# Substitutions in a minibinder against a Leptospira DUF1877 family protein

Target, a DUF1877 family protein from Leptospira: MQTPFNIYFHPNELEGTAYIEFLPGNYLGKCWNENSIFLDENTFSIFEDVFEEIIESYDHYAFQELSESKFDVLLQSLGIRLEEIRNDSLFSKSGKTLSLPEKELIQKEIQSNKEGAIEVLERFTLWIQELKKQNIALSILGI

Starting binder: MEEEIVDELYEIAKEDKEENGTYDVPRKDIEDVIKKYSDDDLSEDEFDDIMNEALTNLKERIRQ

This is the structural model for those sequences.
Amino acid sequence: MQTPFNIYFHPNELEGTAYIEFLPGNYLGKCWNENSIFLDENTFSIFEDVFEEIIESYDHYAFQELSESKFDVLLQSLGIRLEEIRNDSLFSKSGKTLSLPEKELIQKEIQSNKEGAIEVLERFTLWIQELKKQNIALSILGI
Amino acid sequence: MEEEIVDELYEIAKEDKEENGTYDVPRKDIEDVIKKYSDDDLSEDEFDDIMNEALTNLKERIRQ
């Protein structure tokens, strides 16, 4: 069975509440914003550890912000993860905060749908690049 | 009214956490709870406003 990996670009596509929201700009007291993108937990697990390394005291349930100054390191880390997936060398250069069981689970999910994982990560990376061009910070609104 | 909506959604989310390890409330359940505590006269825009406000408050409570 192939694991779905999806990015949602509209709040009306969401089938429940368990999505991480990536909101351009600052959190202004509202969730499910029109300009946000959304990932379910399984999809975000492909690269959530990248955020854990970049954001001090990262919390899966918190509402946190990533300043523009961090976008270059974010993009570099996403690029490393993408190349690791493409080359079947997952976590060879990253994943230091993940336990062995976590790494094994993520690897199994990615191997079930390698093409889908690559596509999602490429689309997310392009979306971040657009925010960087616009000099817009990013809010990460947890579950 | 909104406190009652959020309270009920939070109980559903906690039940899901215990059963499935996630804090998920299906969209249909959100809509049903809102309708339970709301007048039949809600416009689409009013319903969306209530949904966004309830969802926001739910997530604020979960992150605590």

All structures and binding outcomes here are computational predictions, and none has been measured.

## Variant 1

In binder helix 3, Thr56 touches target Lys30 and Cys31, hydrogen-bonding to the latter's backbone, while Glu60 hydrogen-bonds to target Tyr27. What does p.Thr56Ala + p.Glu60Tyr do?

Result: The pair is computed to be favorable and becomes the parent, the design on which further substitutions are made. Ala56 touches only target Lys30, and Tyr60 has no steady partner. Binder Asp49 gains a salt bridge to target Lys30, and binder Asn52 a backbone hydrogen bond to target Cys31, so the helix may sit better.

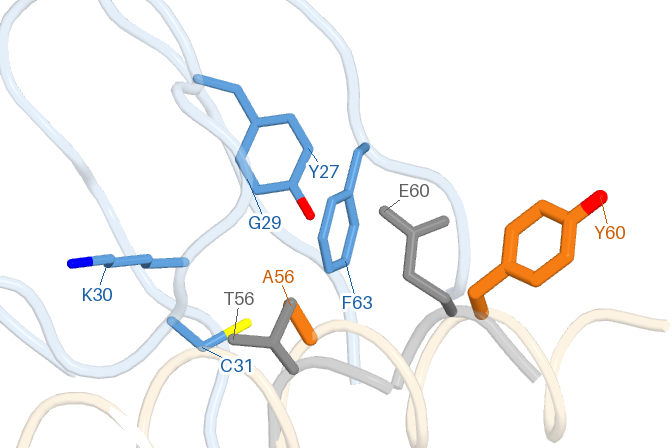
p.Thr56Ala + p.Glu60Tyr near target Tyr27, Lys30 and Cys31, with old side chains gray, new ones orange and target residues blue. The close-ups each come from a single predicted structure, whose polar contacts are dashed; the text goes by what most predictions agree on, which may be fewer bonds.

## Variant 2

Binder loop residue Tyr23 hydrogen-bonds through its backbone to target Thr17. Arg27, in binder helix 2, hydrogen-bonds to the backbones of target Pro11, Leu14 and Glu15 and touches target Asn12 and Trp32. How does p.Tyr23Ala + p.Arg27Leu fare?

Result: It is predicted to be strongly deleterious. Ala23 only grazes target Thr17. Leu27 retains target Glu15 and Trp32, but its nonpolar side chain cannot replace arginine's hydrogen bonds, a likely cost.

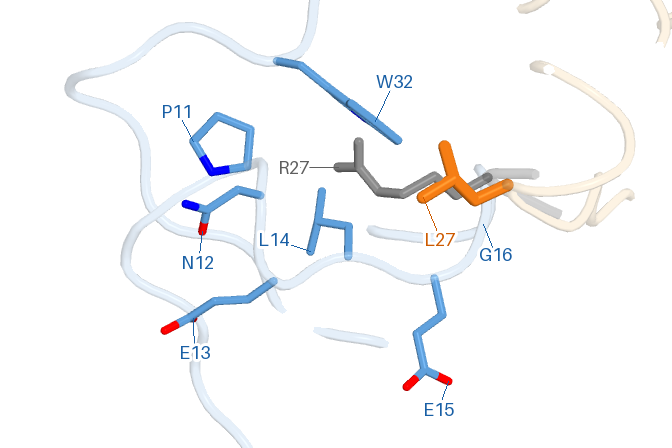
p.Arg27Leu beside target Pro11, Leu14, Glu15 and Trp32.

## Variant 3

Leu55, in binder helix 3, rests against target Trp32. What follows from p.Leu55Val?

Result: The substitution is predicted to be beneficial and joins the parent. Val55 meets target Thr17, Cys31 and Trp32, and binder Ala56 now reaches target Cys31. The shorter, branched side chain probably lets the helix settle closer.

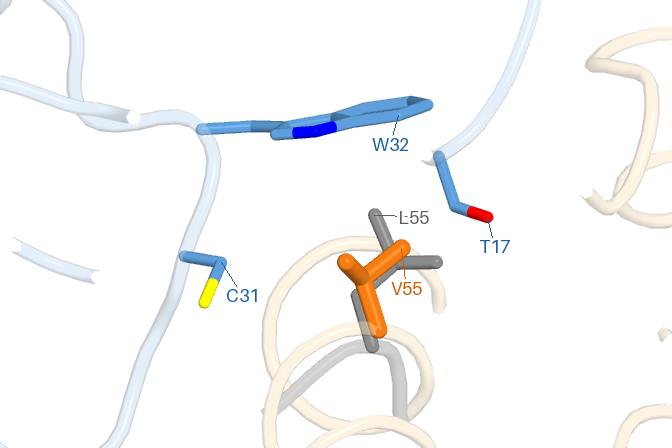
p.Leu55Val among target Thr17, Cys31 and Trp32.

## Variant 4

Asp16, in binder helix 1, has no steady target contact; Asn52, in helix 3, touches target Cys31 and shares a backbone hydrogen bond with it. What about p.Asp16Ser + p.Asn52Gln?

Result: Computed to be favorable, both are carried forward. Ser16 still lacks a partner. Gln52 keeps the existing contacts, adds target Lys30 and Trp32, and hydrogen-bonds to the latter's backbone. Its reach plausibly helps, though it is not tested alone.

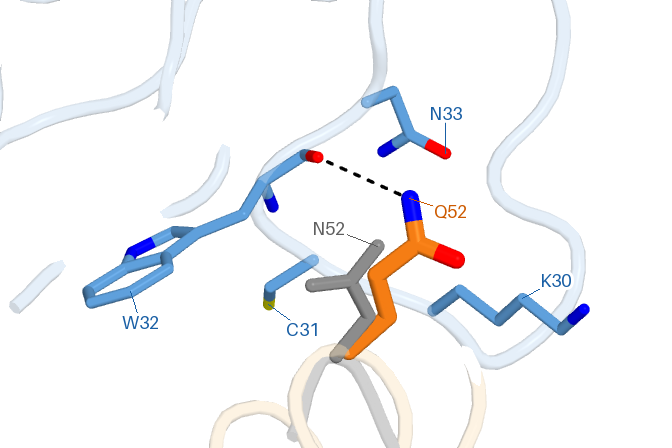
p.Asn52Gln beside target Lys30, Cys31 and Trp32.

## Variant 5

Binder Arg27 bonds to the target backbone at Pro11, Leu14 and Glu15. Lys59, in binder helix 3, does so at target Thr17, Tyr19 and Gly142. How does p.Arg27Trp + p.Lys59Asn compare?

Result: It is computed to be highly unfavorable. Trp27 spreads along target Leu14 to Gly16 but loses Pro11, while Asn59 bonds instead to target Tyr61 and Ile143. Long, positive side chains may better suit these backbone carbonyls.

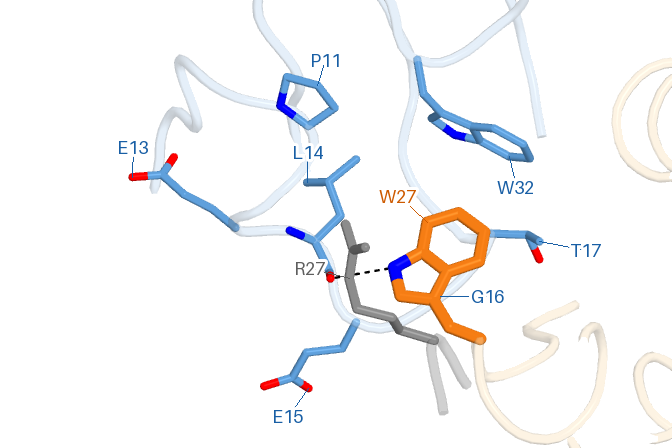
p.Arg27Trp near target Pro11, Leu14, Gly16 and Trp32.

## Variant 6

Binder loop residue Asp24 hydrogen-bonds to the backbones of target Thr17 and Ala18. Arg63, in binder helix 3, lies against target Tyr61, Ala62 and Phe63. What does p.Asp24Asn + p.Arg63Ala change?

Result: The pair is predicted to be neutral, and the parent stays. The similarly shaped Asn24 preserves the bonds. Ala63 retains only target Tyr61, suggesting that arginine's wider contact adds little.

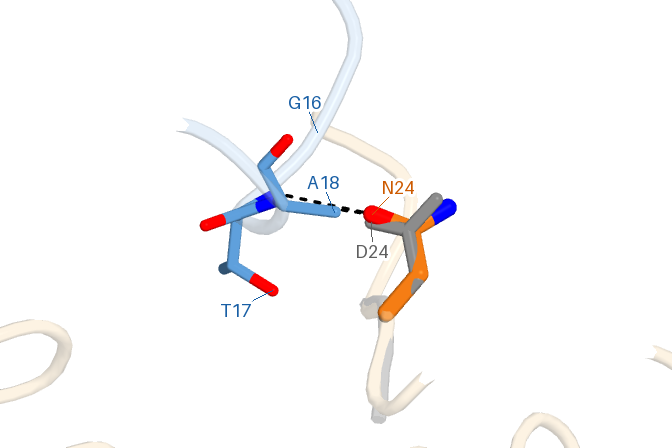
p.Asp24Asn beside target Thr17 and Ala18.

## Variant 7

Binder loop residue Val25 hydrogen-bonds through its backbone to target Thr17, and binder Gln52 lies along target Lys30 to Trp32. What happens with p.Val25Glu + p.Gln52Gly?

Result: This variant is predicted to be deleterious. Glu25 keeps its bonds, but Gly52 retains only the backbone bond to target Cys31. Lost packing, glycine's flexibility in a helix or the added negative charge could be responsible.

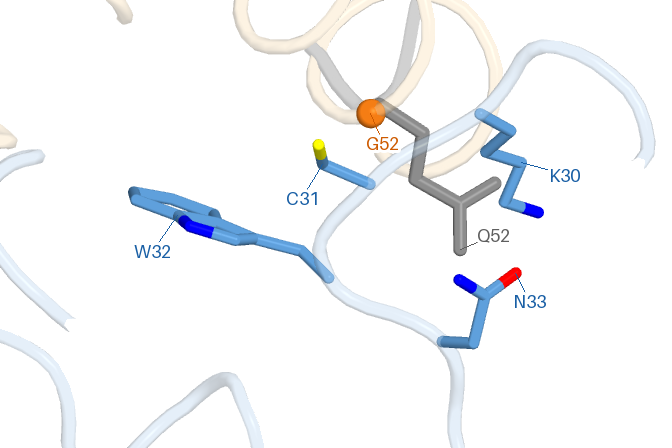
p.Gln52Gly near target Lys30, Cys31 and Trp32.

## Variant 8

Pro26, in the binder loop, only brushes target Glu15 and Gly16. How does p.Pro26Ile fare?

Result: It is computed to be strongly unfavorable. The complex cannot be modelled reliably, so contacts offer no explanation. Proline's ring may hold the loop in the shape its neighbors need for hydrogen bonding.

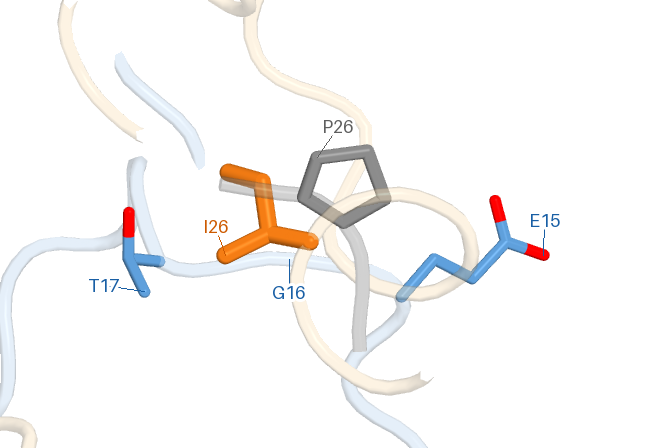
p.Pro26Ile overlaid on the parent's pose, with target Glu15, Gly16 and Thr17.

## Variant 9

Binder Asp24 bonds to target Thr17 and Ala18, and Glu53, in binder helix 3, touches target Lys30. What follows from p.Asp24Asn + p.Glu53Asp?

Result: The prediction is neutral, and neither is kept. Asn24 preserves the bonds, and Asp53 forms a salt bridge with target Lys30, whose benefit may be offset by the cost of shedding water.

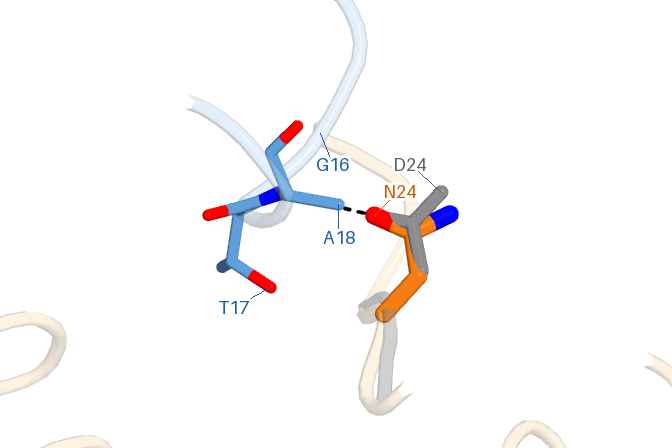
p.Asp24Asn with target Gly16, Thr17 and Ala18.

## Variant 10

Binder Ala56 touches target Lys30 and Cys31, and binder Arg63 covers target Tyr61 to Phe63. What does p.Ala56Thr + p.Arg63Ala do?

Result: It is predicted to be neutral and is not adopted. Thr56 regains its hydrogen bond to target Cys31, Ala63 scarcely reaches the target, and binder Asp49 loses its salt bridge. Gains and losses may cancel; alanine at 56 seems dispensable in this parent.

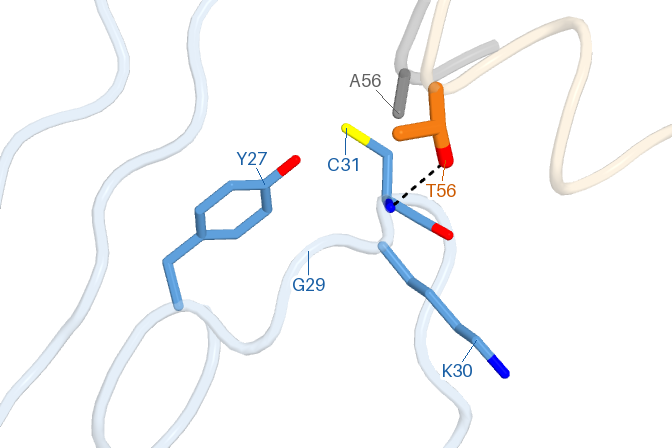
p.Ala56Thr beside target Lys30 and Cys31.

## Variant 11

In binder helix 3, Gln52 contacts target Lys30 to Trp32, and Ile62 touches target Tyr61. How does p.Gln52Ser + p.Ile62Gln compare?

Result: The computed effect is negligible, so the parent stands. Ser52 touches target Lys30 and adds a hydrogen bond to the backbone of target Cys31, perhaps compensating for its shorter reach. Gln62 merely grazes target Ile143.

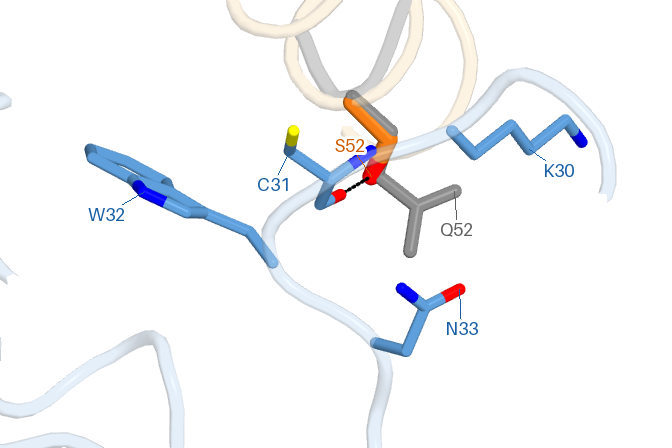
p.Gln52Ser near target Lys30, Cys31 and Trp32.

## Variant 12

Binder Val25 bonds through its backbone to target Thr17, and binder Arg27 through its side chain to target Pro11 and Leu14. What about p.Val25Gln + p.Arg27Lys?

Result: The pair is computed to be unfavorable. Gln25 keeps its bonds, whereas Lys27 retains only target Glu15 and Trp32. Charge alone may not replace arginine's forked hydrogen-bonding group, although losing valine could also matter.

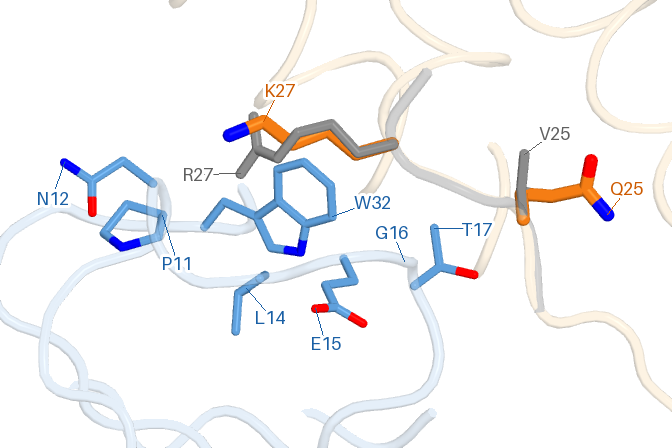
p.Val25Gln + p.Arg27Lys near target Pro11, Leu14, Glu15 and Thr17.

## Variant 13

Binder Arg63 lies against target Tyr61, Ala62 and Phe63. What does p.Arg63Ala do alone?

Result: It is predicted to be neutral, leaving the parent unchanged. Ala63 keeps target Tyr61, and binder Lys59 gains packing against target Thr17. The long side chain at 63 appears optional.

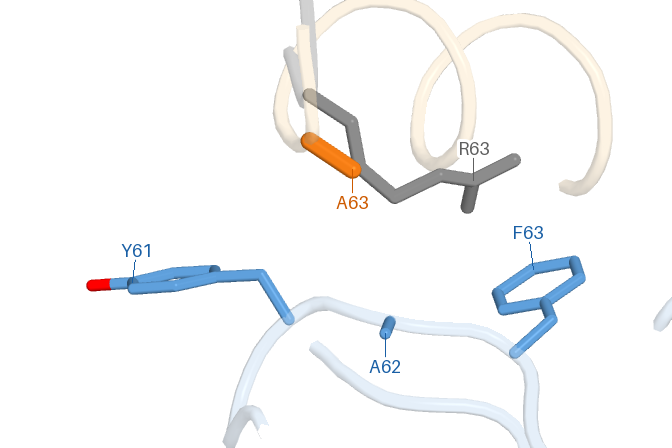
p.Arg63Ala beside target Tyr61, Ala62 and Phe63.

## Variant 14

Binder loop residue Thr22 lightly touches target Ala18 and Glu41. What happens with p.Thr22Phe?

Result: No appreciable change is predicted, and the substitution is dropped. Phe22 rests on target Ala18, probably too small a surface to reward an aromatic ring.

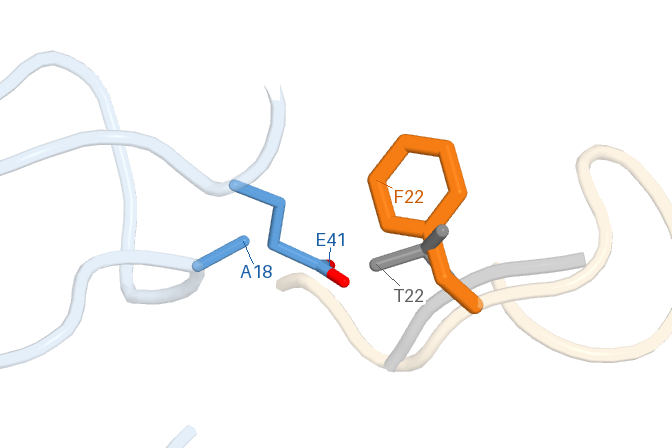
p.Thr22Phe near target Ala18 and Glu41.

## Variant 15

Binder Asp24 bonds to the backbones of target Thr17 and Ala18, while binder Arg63 covers target Tyr61 to Phe63. How does p.Asp24Thr + p.Arg63Leu fare?

Result: This combination is predicted to be deleterious. Thr24 touches target Ala18 without the hydrogen bonds, and Leu63 touches only target Tyr61. Since Asn24 and Ala63 are tolerated, the missing bonds are the likelier cause.

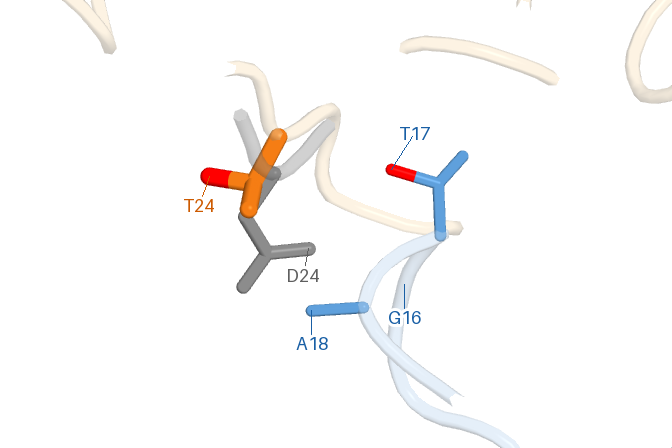
p.Asp24Thr beside target Thr17 and Ala18.

## Variant 16

In binder helix 3, Leu58 grazes target Thr17, and Lys59 bonds to target Thr17, Tyr19 and Gly142. What follows from p.Leu58Met + p.Lys59Arg?

Result: Together they are computed to be unfavorable. Met58 settles against target Thr17, while Arg59 adds contact with target Cys31 but loses the Gly142 bond. Lysine's compact ammonium group may fit this cluster of carbonyls better.

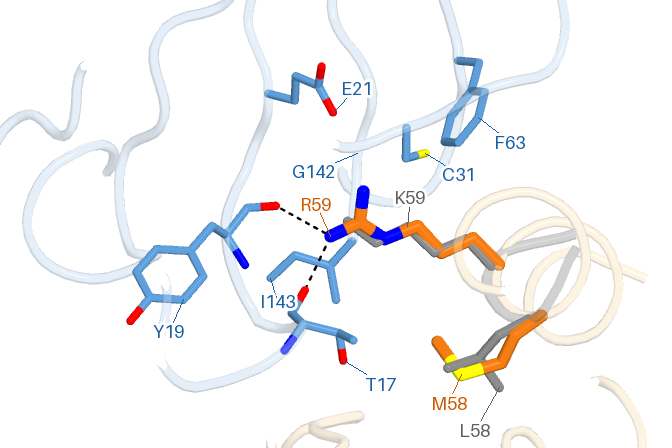
p.Leu58Met + p.Lys59Arg among target Thr17, Tyr19, Cys31 and Gly142.

## Variant 17

Binder Arg27 spans target Pro11, Asn12, Leu14, Glu15 and Trp32; binder Ala56 touches target Lys30 and Cys31. What does p.Arg27Gly + p.Ala56Asn do?

Result: A deleterious effect is predicted. Gly27 keeps only the backbone bond to target Glu15. Asn56 hydrogen-bonds to target Tyr27 and Gly29, apparently too little to offset losing arginine and the salt bridge from binder Asp49.

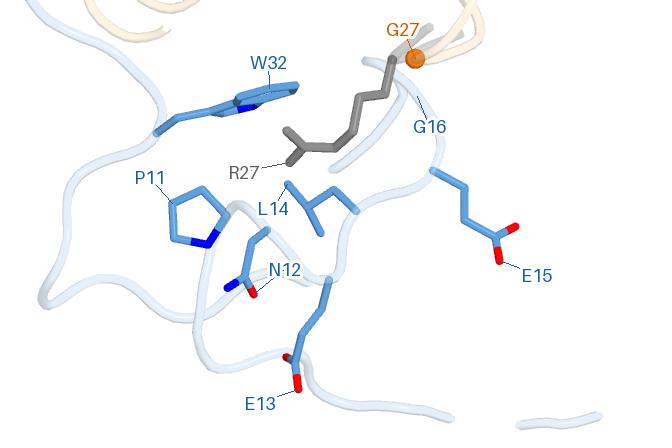
p.Arg27Gly near target Pro11, Leu14, Glu15 and Trp32.

## Variant 18

Phe47, in binder helix 3, makes no lasting target contact. How does p.Phe47Leu compare?

Result: It is predicted to be neutral and is not retained. Leu47 also lacks a partner. Binder Asp49 loses its salt bridge to target Lys30, suggesting that this bridge is dispensable.

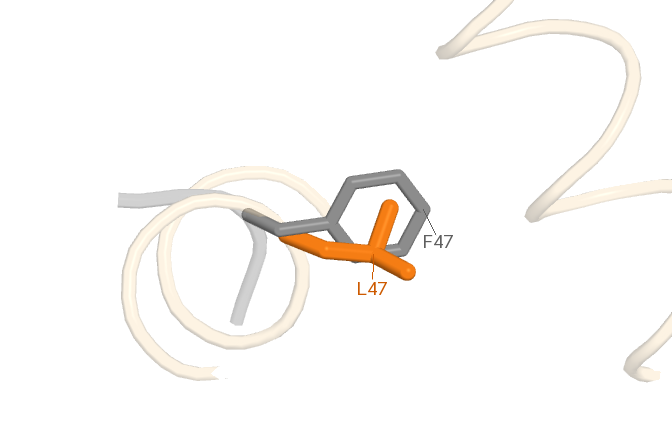
p.Phe47Leu, with no target residue near enough to draw.

## Variant 19

Ile30, in binder helix 2, touches target Trp32, and binder Leu58 grazes target Thr17. What about p.Ile30Val + p.Leu58Val?

Result: The pair is computed to be neutral, so the parent remains. Val30 only brushes target Thr17, and Val58 has no steady contact. Binder Val25 gains packing against target Thr17, possibly compensating.

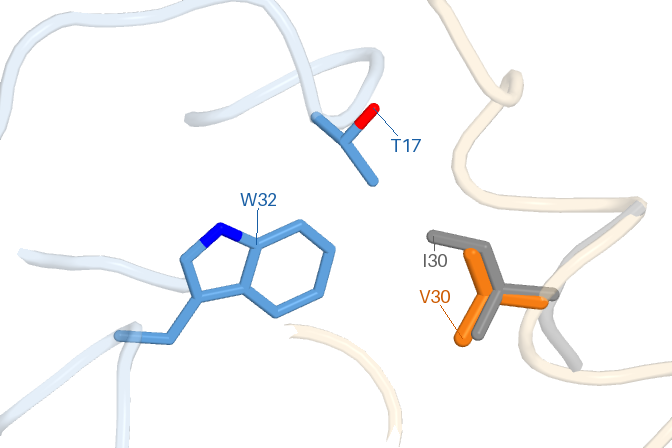
p.Ile30Val near target Thr17 and Trp32.

## What the target wants from a binder

The best design is variant 4, carrying p.Asp16Ser + p.Asn52Gln + p.Leu55Val + p.Thr56Ala + p.Glu60Tyr. Its interface is confidently modelled and computed to be far more favorable than the starting one.

Final binder: MEEEIVDELYEIAKESKEENGTYDVPRKDIEDVIKKYSDDDLSEDEFDDIMQEAVANLKYRIRQ

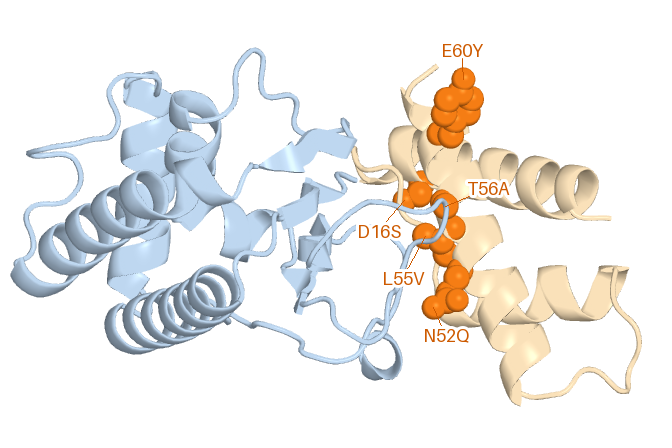
The final complex, with the target pale blue, the binder pale orange and side chains that differ from the start as orange spheres.

The predictions favor side chains that hydrogen-bond to the target's backbone: arginine at binder position 27 for target Pro11 and Leu14, lysine at 59 for target Thr17, Tyr19 and Gly142, and aspartate or asparagine at 24 for target Thr17 and Ala18. Glutamine or serine suits binder position 52, beside target Cys31. These preferences are inferred from paired substitutions. Single substitutions support valine at binder position 55, against target Thr17, Cys31 and Trp32, and proline at 26.

The predictions argue against isoleucine at binder position 26 and, less directly, against replacing Arg27 or Lys59 even with another positive residue, or using threonine at 24 or glycine at 52. Keeping Val25 is prudent, since both variants that replace it are computed to be unfavorable. Binder positions 22, 30, 47, 53, 62 and 63 tolerate some change, with no predicted gain.